The target is a YafQ family toxin from a bacterial type II toxin-antitoxin system.

Target sequence: MRKVKSGSQFRKDLKRYKNDTTKLEKLYDIVGFLERCEDIPKEFKPHMLSGNYAGHMECHVENDFLLIWIDDEVVKLVRLGSHSELFGKKKKR

Starting nanobody (VHH), numbered sequentially along the chain: EVQLVESGGGVVQPGGSLRLSCAASGFVFIISYMEWVRQAPGKGPEWVSSISGNSGKILYADSVKGRFTISRDNSKNTLYLQMNSLRPEDTALYYCARGNPRKRRGGILGIDYSSQGTLVTVSS

All structures and binding outcomes described here are computational estimates, and none has been measured.

## Mutant 1: position 31

The substitution p.Ile31Trp is predicted to weaken binding, so the starting design remains the template, the design on which the next mutant is built. Binder Ile31 sits among the target's helical residues Leu14, Leu27, Tyr28 and Val31. With tryptophan there, the complex cannot be modelled reliably, which suggests that the indole is too bulky for this hydrophobic pocket.

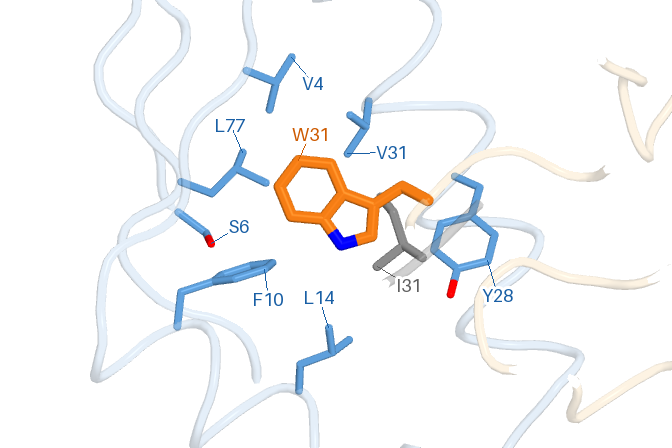
The p.Ile31Trp site, with the old side chain in gray, the new one in orange and target residues, including Leu14, Tyr28 and Val31, in blue. Only one of the repeated predictions is pictured each time, with dashes for its possible hydrogen bonds; the text counts only contacts that most of the models share.

## Mutant 2: positions 28, 30 and 32

The combination p.Val28Ile + p.Ile30Glu + p.Ser32Ala is strongly favored by the calculation and becomes the template. Binder residue 28 shifts from target Val4 to Leu77, both in strands. Binder Glu30 and Ala32 keep their predecessors' partners, target Leu14 and Tyr28 respectively, and binder Arg102 adds packing to its salt bridge with target Asp29. The longer reach of isoleucine may help, but this mutant alone cannot separate the three effects.

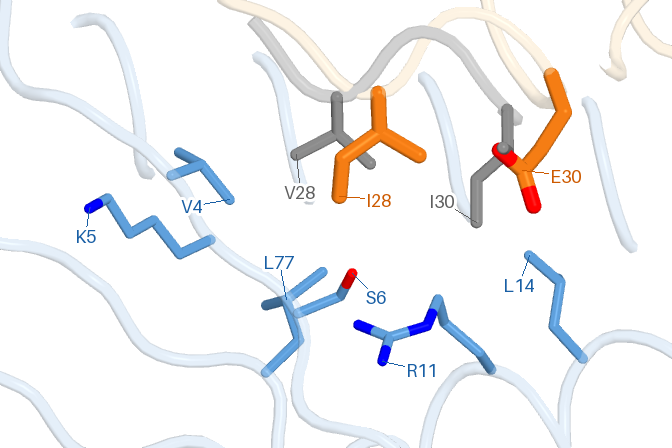
The p.Val28Ile and p.Ile30Glu sites, with target Val4, Arg11, Leu14 and Leu77.

## Mutant 3: positions 28, 32 and 33

Together, p.Ile28Val + p.Ala32Ser + p.Tyr33Pro are predicted to be neutral, and the template is unchanged. Binder Val28 lies against target Val4 and Ser6 instead of Leu77, while binder Ser32 and Pro33 both stay on target Tyr28. Binder Arg102 loses its packing against target Asp29. In this combination, at least, position 33 appears not to need an aromatic ring.

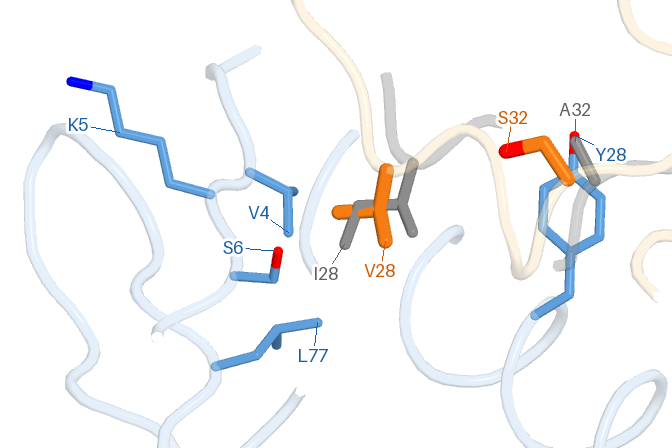
The p.Ile28Val and p.Ala32Ser sites, with target Val4, Ser6, Tyr28 and Leu77.

## Mutant 4: position 54

The calculation disfavors p.Asn54Trp, and it is not kept. Binder Asn54 hydrogen-bonds to the target's Lys18 backbone and Thr21, and rests against Thr21 and Leu24. Tryptophan covers target Leu14, Lys18 and Leu24 but makes neither bond. That loss probably outweighs the contacts gained elsewhere, between binder Ile28 and target Val4 and between binder Tyr33 and target Glu25.

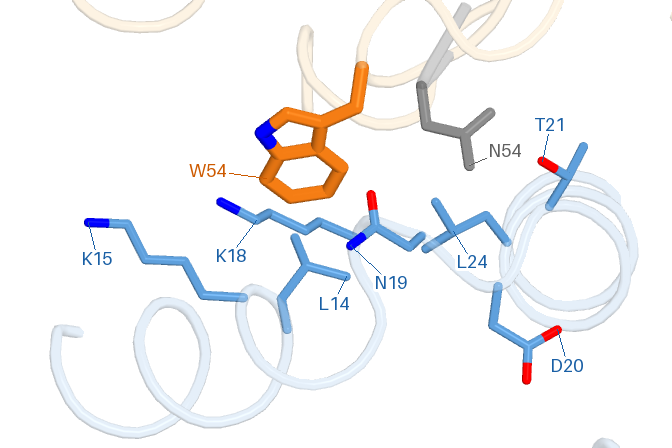
Close-up of p.Asn54Trp with target Leu14, Lys18, Thr21 and Leu24.

## Mutant 5: position 28

On its own, p.Ile28Val is predicted to weaken binding greatly, so Ile28 stays. The shorter side chain meets target Val4 rather than Leu77, and binder Asn54 adds packing against target Lys18. Isoleucine's extra carbon seems valuable in this template. The same substitution is part of the neutral mutant 3, however, so its cost apparently depends on the residues at binder positions 32 and 33.

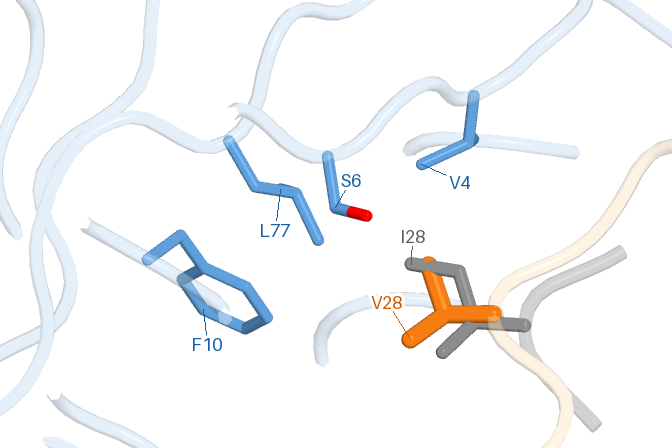
Close-up of p.Ile28Val with target Val4, Ser6, Phe10 and Leu77.

## Mutant 6: positions 32, 54 and 57

The set p.Ala32Met + p.Asn54Val + p.Lys57Ser is predicted to be highly deleterious and is dropped. No dependable binding mode emerges. Methionine adds bulk where binder Ala32 meets target Tyr28, and valine lacks the hydrogen-bonding amide of binder Asn54. Binder Lys57 only grazes target Thr21 and Glu25, making its replacement a less obvious cause.

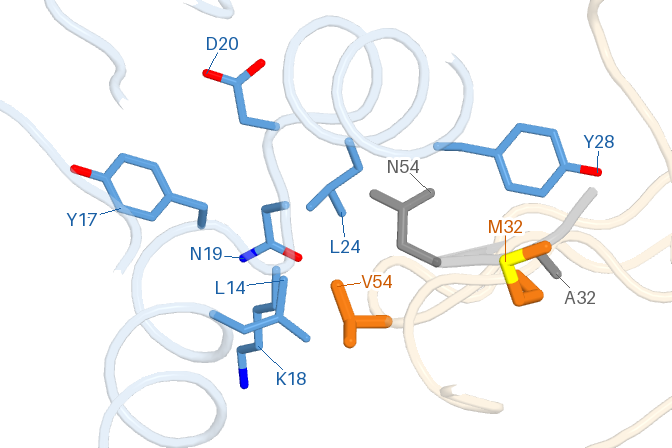
The p.Asn54Val and p.Ala32Met sites, with target Lys18, Leu24 and Tyr28.

## Mutant 7: positions 28, 30 and 32

Combining p.Ile28Phe + p.Glu30Asp + p.Ala32Val is strongly disfavored by the calculation, and the template stands. The original binder residues touch target Leu77, Leu14 and Tyr28 respectively, whereas the mutant cannot be placed with confidence. A rigid ring at 28, a shorter acid at 30 or a branched side chain at 32 could each spoil the fit.

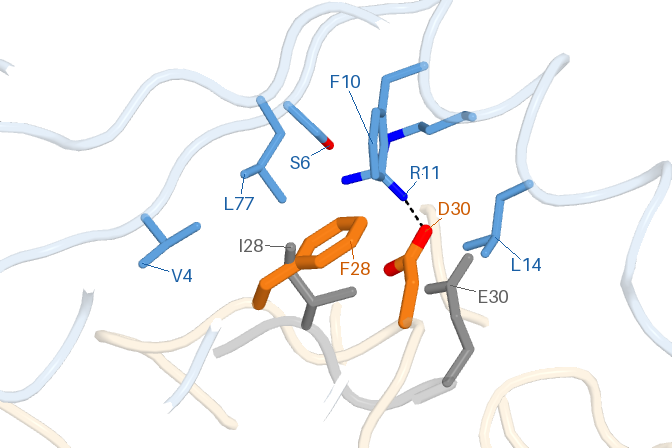
The p.Ile28Phe and p.Glu30Asp sites, with target Phe10, Arg11, Leu14 and Leu77.

## Mutant 8: position 98

The substitution p.Arg98Ile is predicted to be very harmful and is not carried forward. Binder Arg98 forms a salt bridge with Glu35 on a target helix. Isoleucine has neither the charge nor the length to do so, which may be why the nanobody no longer finds a well-defined position.

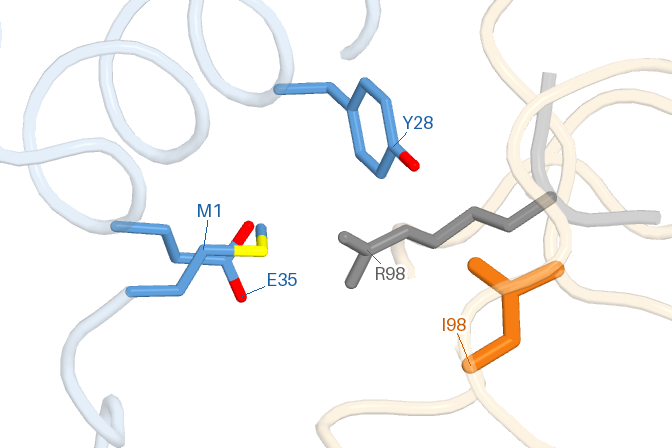
Close-up of p.Arg98Ile with target Met1, Tyr28 and Glu35.

## Mutant 9: position 54

With p.Asn54Ser, binding is predicted to weaken, and the template keeps asparagine. Serine preserves the hydrogen bond to target Thr21 but loses the one to the Lys18 backbone, along with the packing against Thr21 and Leu24. Polarity alone seems insufficient here, since the side chain probably also needs enough length to reach the target's loop.

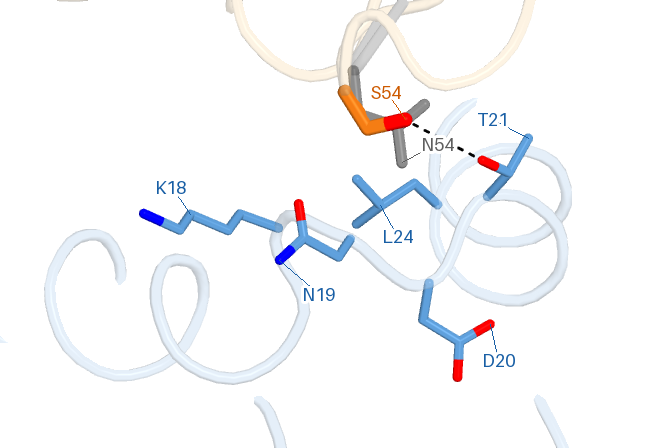
Close-up of p.Asn54Ser with target Lys18, Thr21 and Leu24.

## Mutant 10: position 32

The calculation heavily disfavors p.Ala32Asn, so alanine remains. The methyl group of binder Ala32 lies against target Tyr28, and asparagine leaves the modelled complex uncertain. Since serine can hold this contact, the likely problem is fitting a larger polar group against the ring.

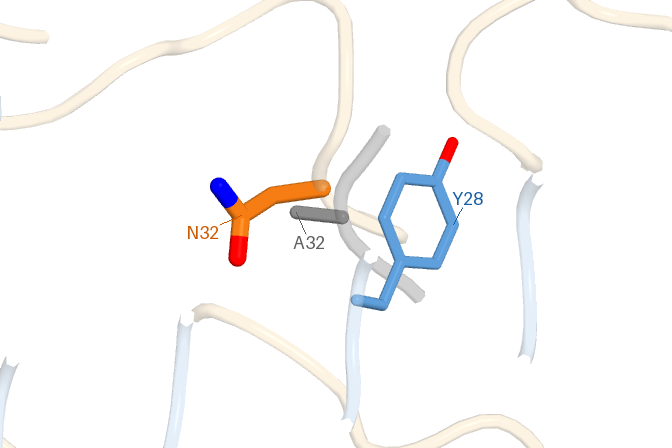
Close-up of p.Ala32Asn with target Tyr28.

## Mutant 11: positions 32, 33 and 54

Jointly, p.Ala32Trp + p.Tyr33Trp + p.Asn54His are predicted to weaken binding severely and are discarded. No reliable arrangement of the two proteins results. Binder residues 32 and 33 both contact target Tyr28 in the template, so two indoles may crowd it. Histidine may also fail to reproduce the bonds from binder Asn54 to target Lys18 and Thr21.

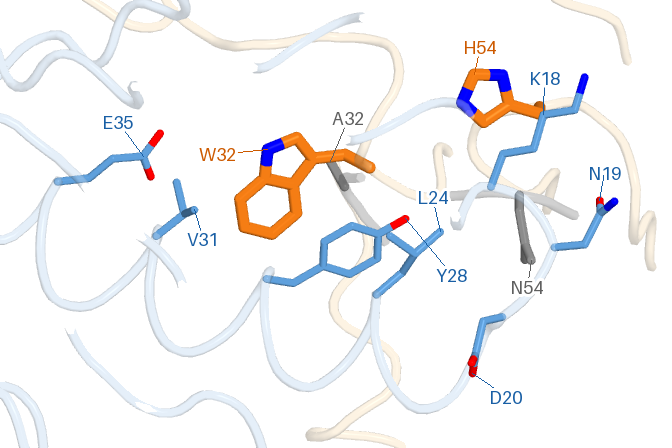
The p.Asn54His and p.Ala32Trp sites, with target Lys18, Leu24, Tyr28 and Val31.

## Mutant 12: position 112

The substitution p.Asp112Tyr is predicted to be deleterious and is not adopted. Binder Asp112 makes only glancing contact with target Tyr28 and Arg36, and tyrosine finds no consistent partner. Elsewhere, binder Tyr33 gains a hydrogen bond and packing with target Glu25. These contacts do not explain the decline.

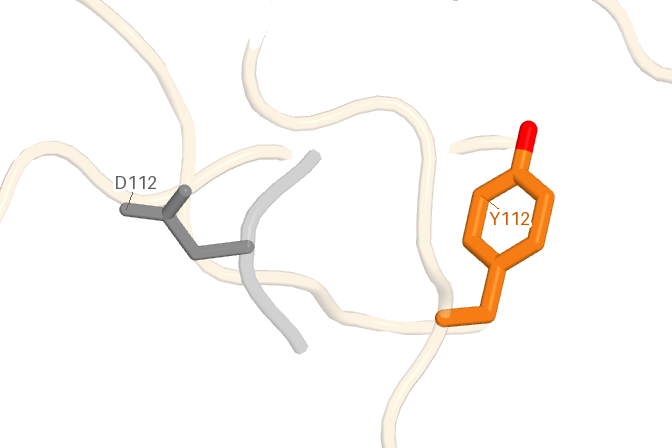
Close-up of p.Asp112Tyr, with the old binder laid onto the new pose and no target residue near enough to draw.

## Mutant 13: position 31

Introducing p.Ile31Pro is strongly disfavored by the calculation, leaving the template as it is. Binder Ile31 fills the space between target Leu14, Leu27, Tyr28 and Val31, and the proline mutant has no trustworthy placement. Proline probably underfills this pocket and may distort the binder loop. Taken with mutant 1, this suggests that shape matters as well as hydrophobicity.

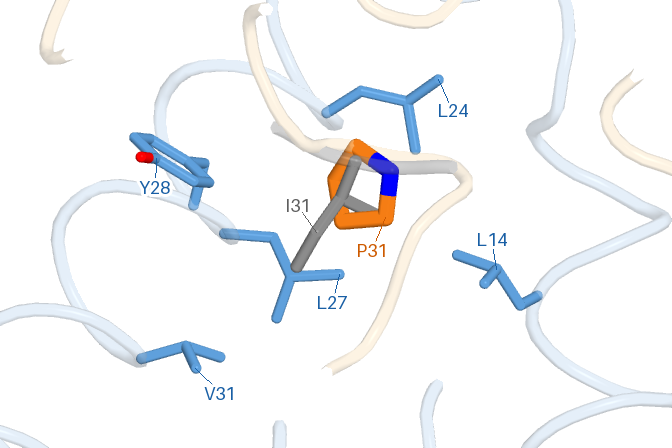
Close-up of p.Ile31Pro with target Leu14, Leu27, Tyr28 and Val31.

## Mutant 14: positions 31, 32 and 56

The combination p.Ile31Met + p.Ala32Lys + p.Gly56Gln is predicted to be very harmful and is set aside. The model is too uncertain to assign new contacts. Methionine puts a flexible chain in place of the binder's branched pocket residue, lysine brings bulk and charge beside target Tyr28, and glutamine adds a side chain where binder Gly56 just brushes target Thr21. Any of these could contribute.

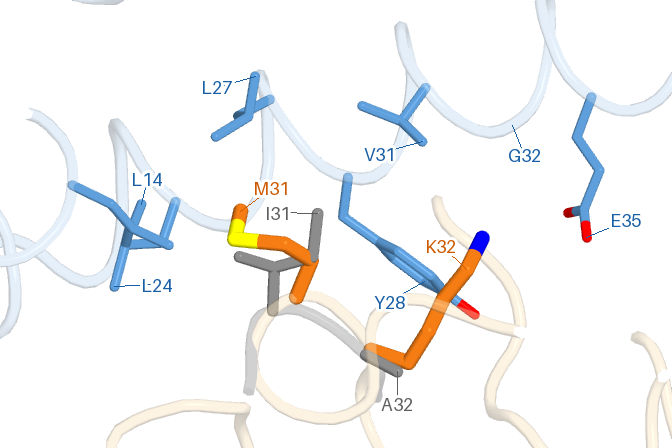
The p.Ile31Met and p.Ala32Lys sites, with the mutant laid onto the template's pose beside target Leu14, Tyr28, Val31 and Glu35.

## Mutant 15: positions 28, 56 and 57

For p.Ile28Leu + p.Gly56Ser + p.Lys57Tyr, the prediction is weaker binding, and none of the three is kept. Binder Leu28 meets target Phe10 instead of Leu77, binder Ser56 hydrogen-bonds to target Thr21, and binder Tyr57 makes no lasting contact. Binder Gly26 gains a backbone-to-backbone hydrogen bond with target Val4, and binder Tyr33 engages target Glu25. Binder Asn54, however, stops packing against target Thr21 and Leu24. The added hydrogen bonds apparently do not repay the lost packing.

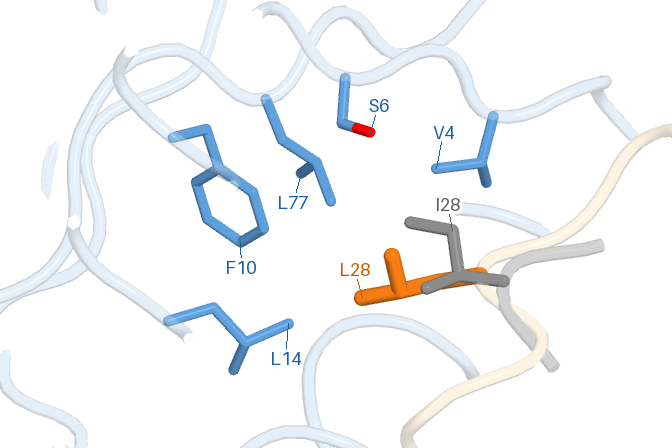
Close-up of p.Ile28Leu with target Val4, Phe10 and Leu77.

## Mutant 16: position 98

The substitution p.Arg98Leu is predicted to be highly deleterious, so arginine is retained. As with isoleucine in mutant 8, no convincing complex forms in the model. Two differently shaped aliphatic residues give the same result, pointing to loss of the salt bridge with target Glu35 as the likely cause.

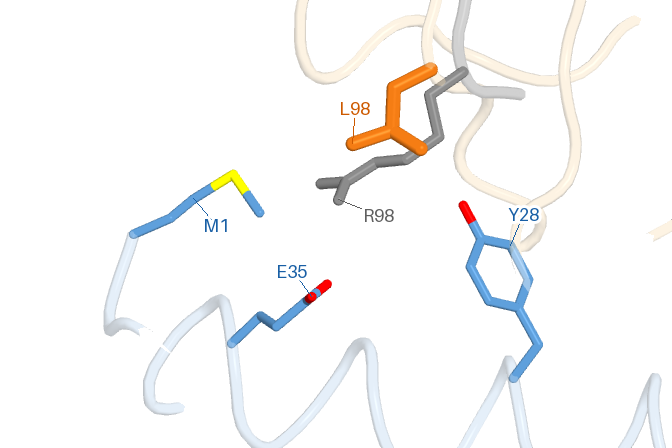
Close-up of p.Arg98Leu with target Met1, Tyr28 and Glu35.

## Mutant 17: positions 30, 31 and 99

The calculation strongly disfavors p.Glu30Pro + p.Ile31His + p.Gly99Phe, and the template holds. The binding mode becomes unclear. Proline constrains the binder loop beside target Leu14, and histidine puts a polar ring at the hydrophobic pocket. Binder Gly99 hydrogen-bonds to target Tyr28 through its backbone, a close approach that phenylalanine could obstruct. The individual effects are unresolved.

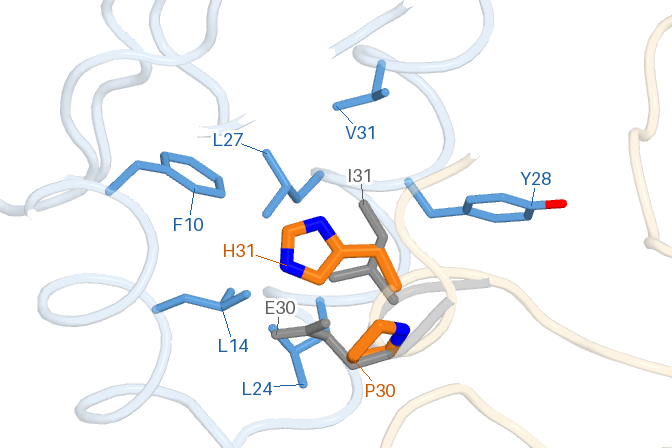
The p.Ile31His and p.Glu30Pro sites, with the mutant laid onto the template's pose beside target Phe10, Leu14, Leu27 and Tyr28.

## Mutant 18: positions 31, 32 and 33

Together, p.Ile31Tyr + p.Ala32Leu + p.Tyr33Leu are predicted to weaken binding sharply and are not retained. All three binder positions touch target Tyr28 in the template, and the mutant yields no credible pose. Crowding at 31 and 32 would agree with mutants 1 and 10, so little can be concluded about leucine at 33.

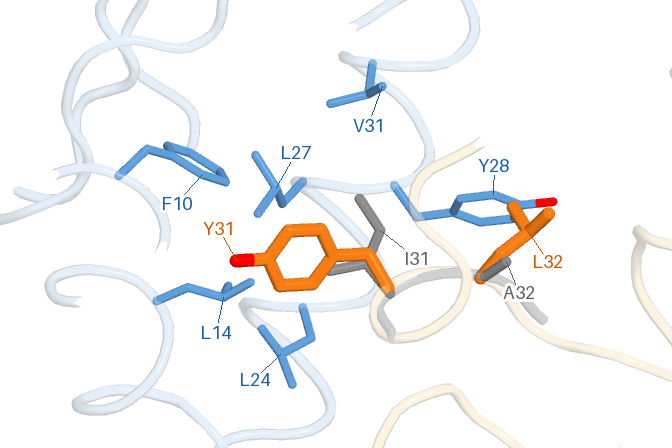
The p.Ile31Tyr and p.Ala32Leu sites, with the mutant laid onto the template's pose beside target Leu14, Leu27, Tyr28 and Val31.

## Mutant 19: position 33

The substitution p.Tyr33Ile is predicted to be highly beneficial and enters the template. Binder Ile33 keeps the contact with target Tyr28 and adds packing against Glu25, about one helical turn away. Packing against target Asp29 passes from binder Arg102 to Pro101. A compact, branched side chain probably fits this face of the helix more closely than tyrosine does.

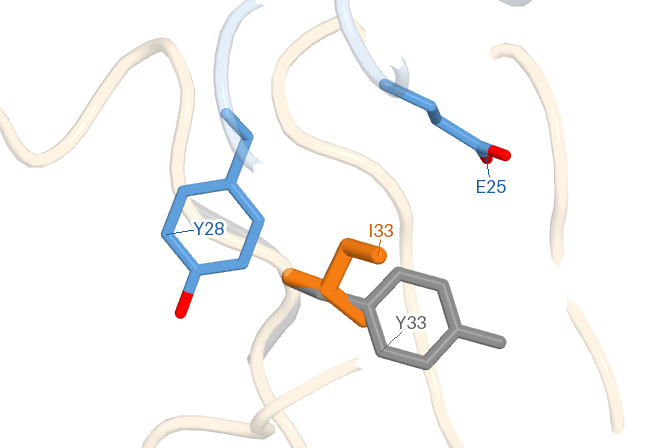
Close-up of p.Tyr33Ile with target Glu25 and Tyr28.

## What the predictions favor

Mutant 19 is the best design overall. It carries p.Val28Ile + p.Ile30Glu + p.Ser32Ala + p.Tyr33Ile, has a confidently modelled interface and is strongly favored over the start.

Final sequence: EVQLVESGGGVVQPGGSLRLSCAASGFIFEIAIMEWVRQAPGKGPEWVSSISGNSGKILYADSVKGRFTISRDNSKNTLYLQMNSLRPEDTALYYCARGNPRKRRGGILGIDYSSQGTLVTVSS

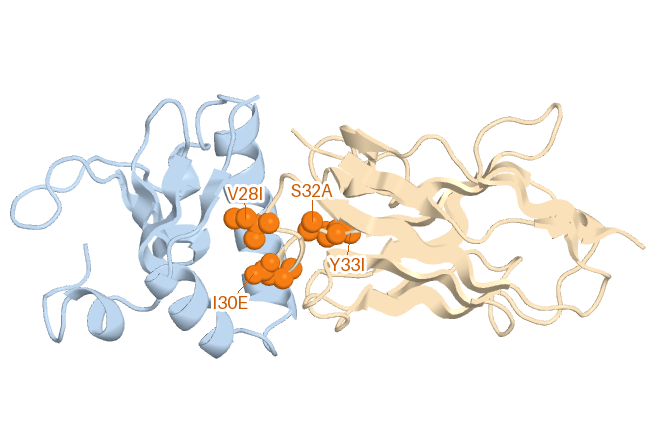
The whole final complex, with the target in pale blue, the binder in pale orange and side chains that differ from the start as orange spheres.

The predictions favor compact nonpolar side chains around target Tyr28. On the binder, this means isoleucine at 31 for the hydrophobic pocket, a small residue such as alanine at 32, and isoleucine at 33, supported by the Gly99 backbone hydrogen bond and packing from Pro101. Binder position 28 prefers isoleucine to valine, although this depends on context and it is not among the final model's main contacts. Binder Glu30 rests against target Leu14, but its contribution is never isolated.

Polar anchors surround this core. The calculation favors binder Asn54 for its hydrogen bonds to target Lys18 and Thr21, and binder Arg98 opposite target Glu35. Binder Arg102, which is never varied, pairs with target Asp29 and lies against Phe33.

The predictions argue against bulky rings or proline at binder position 31, larger side chains at 32, loss of the amide at 54 and aliphatic replacements at 98. Extra hydrogen bonds at the rim are not expected to compensate for disturbing these positions.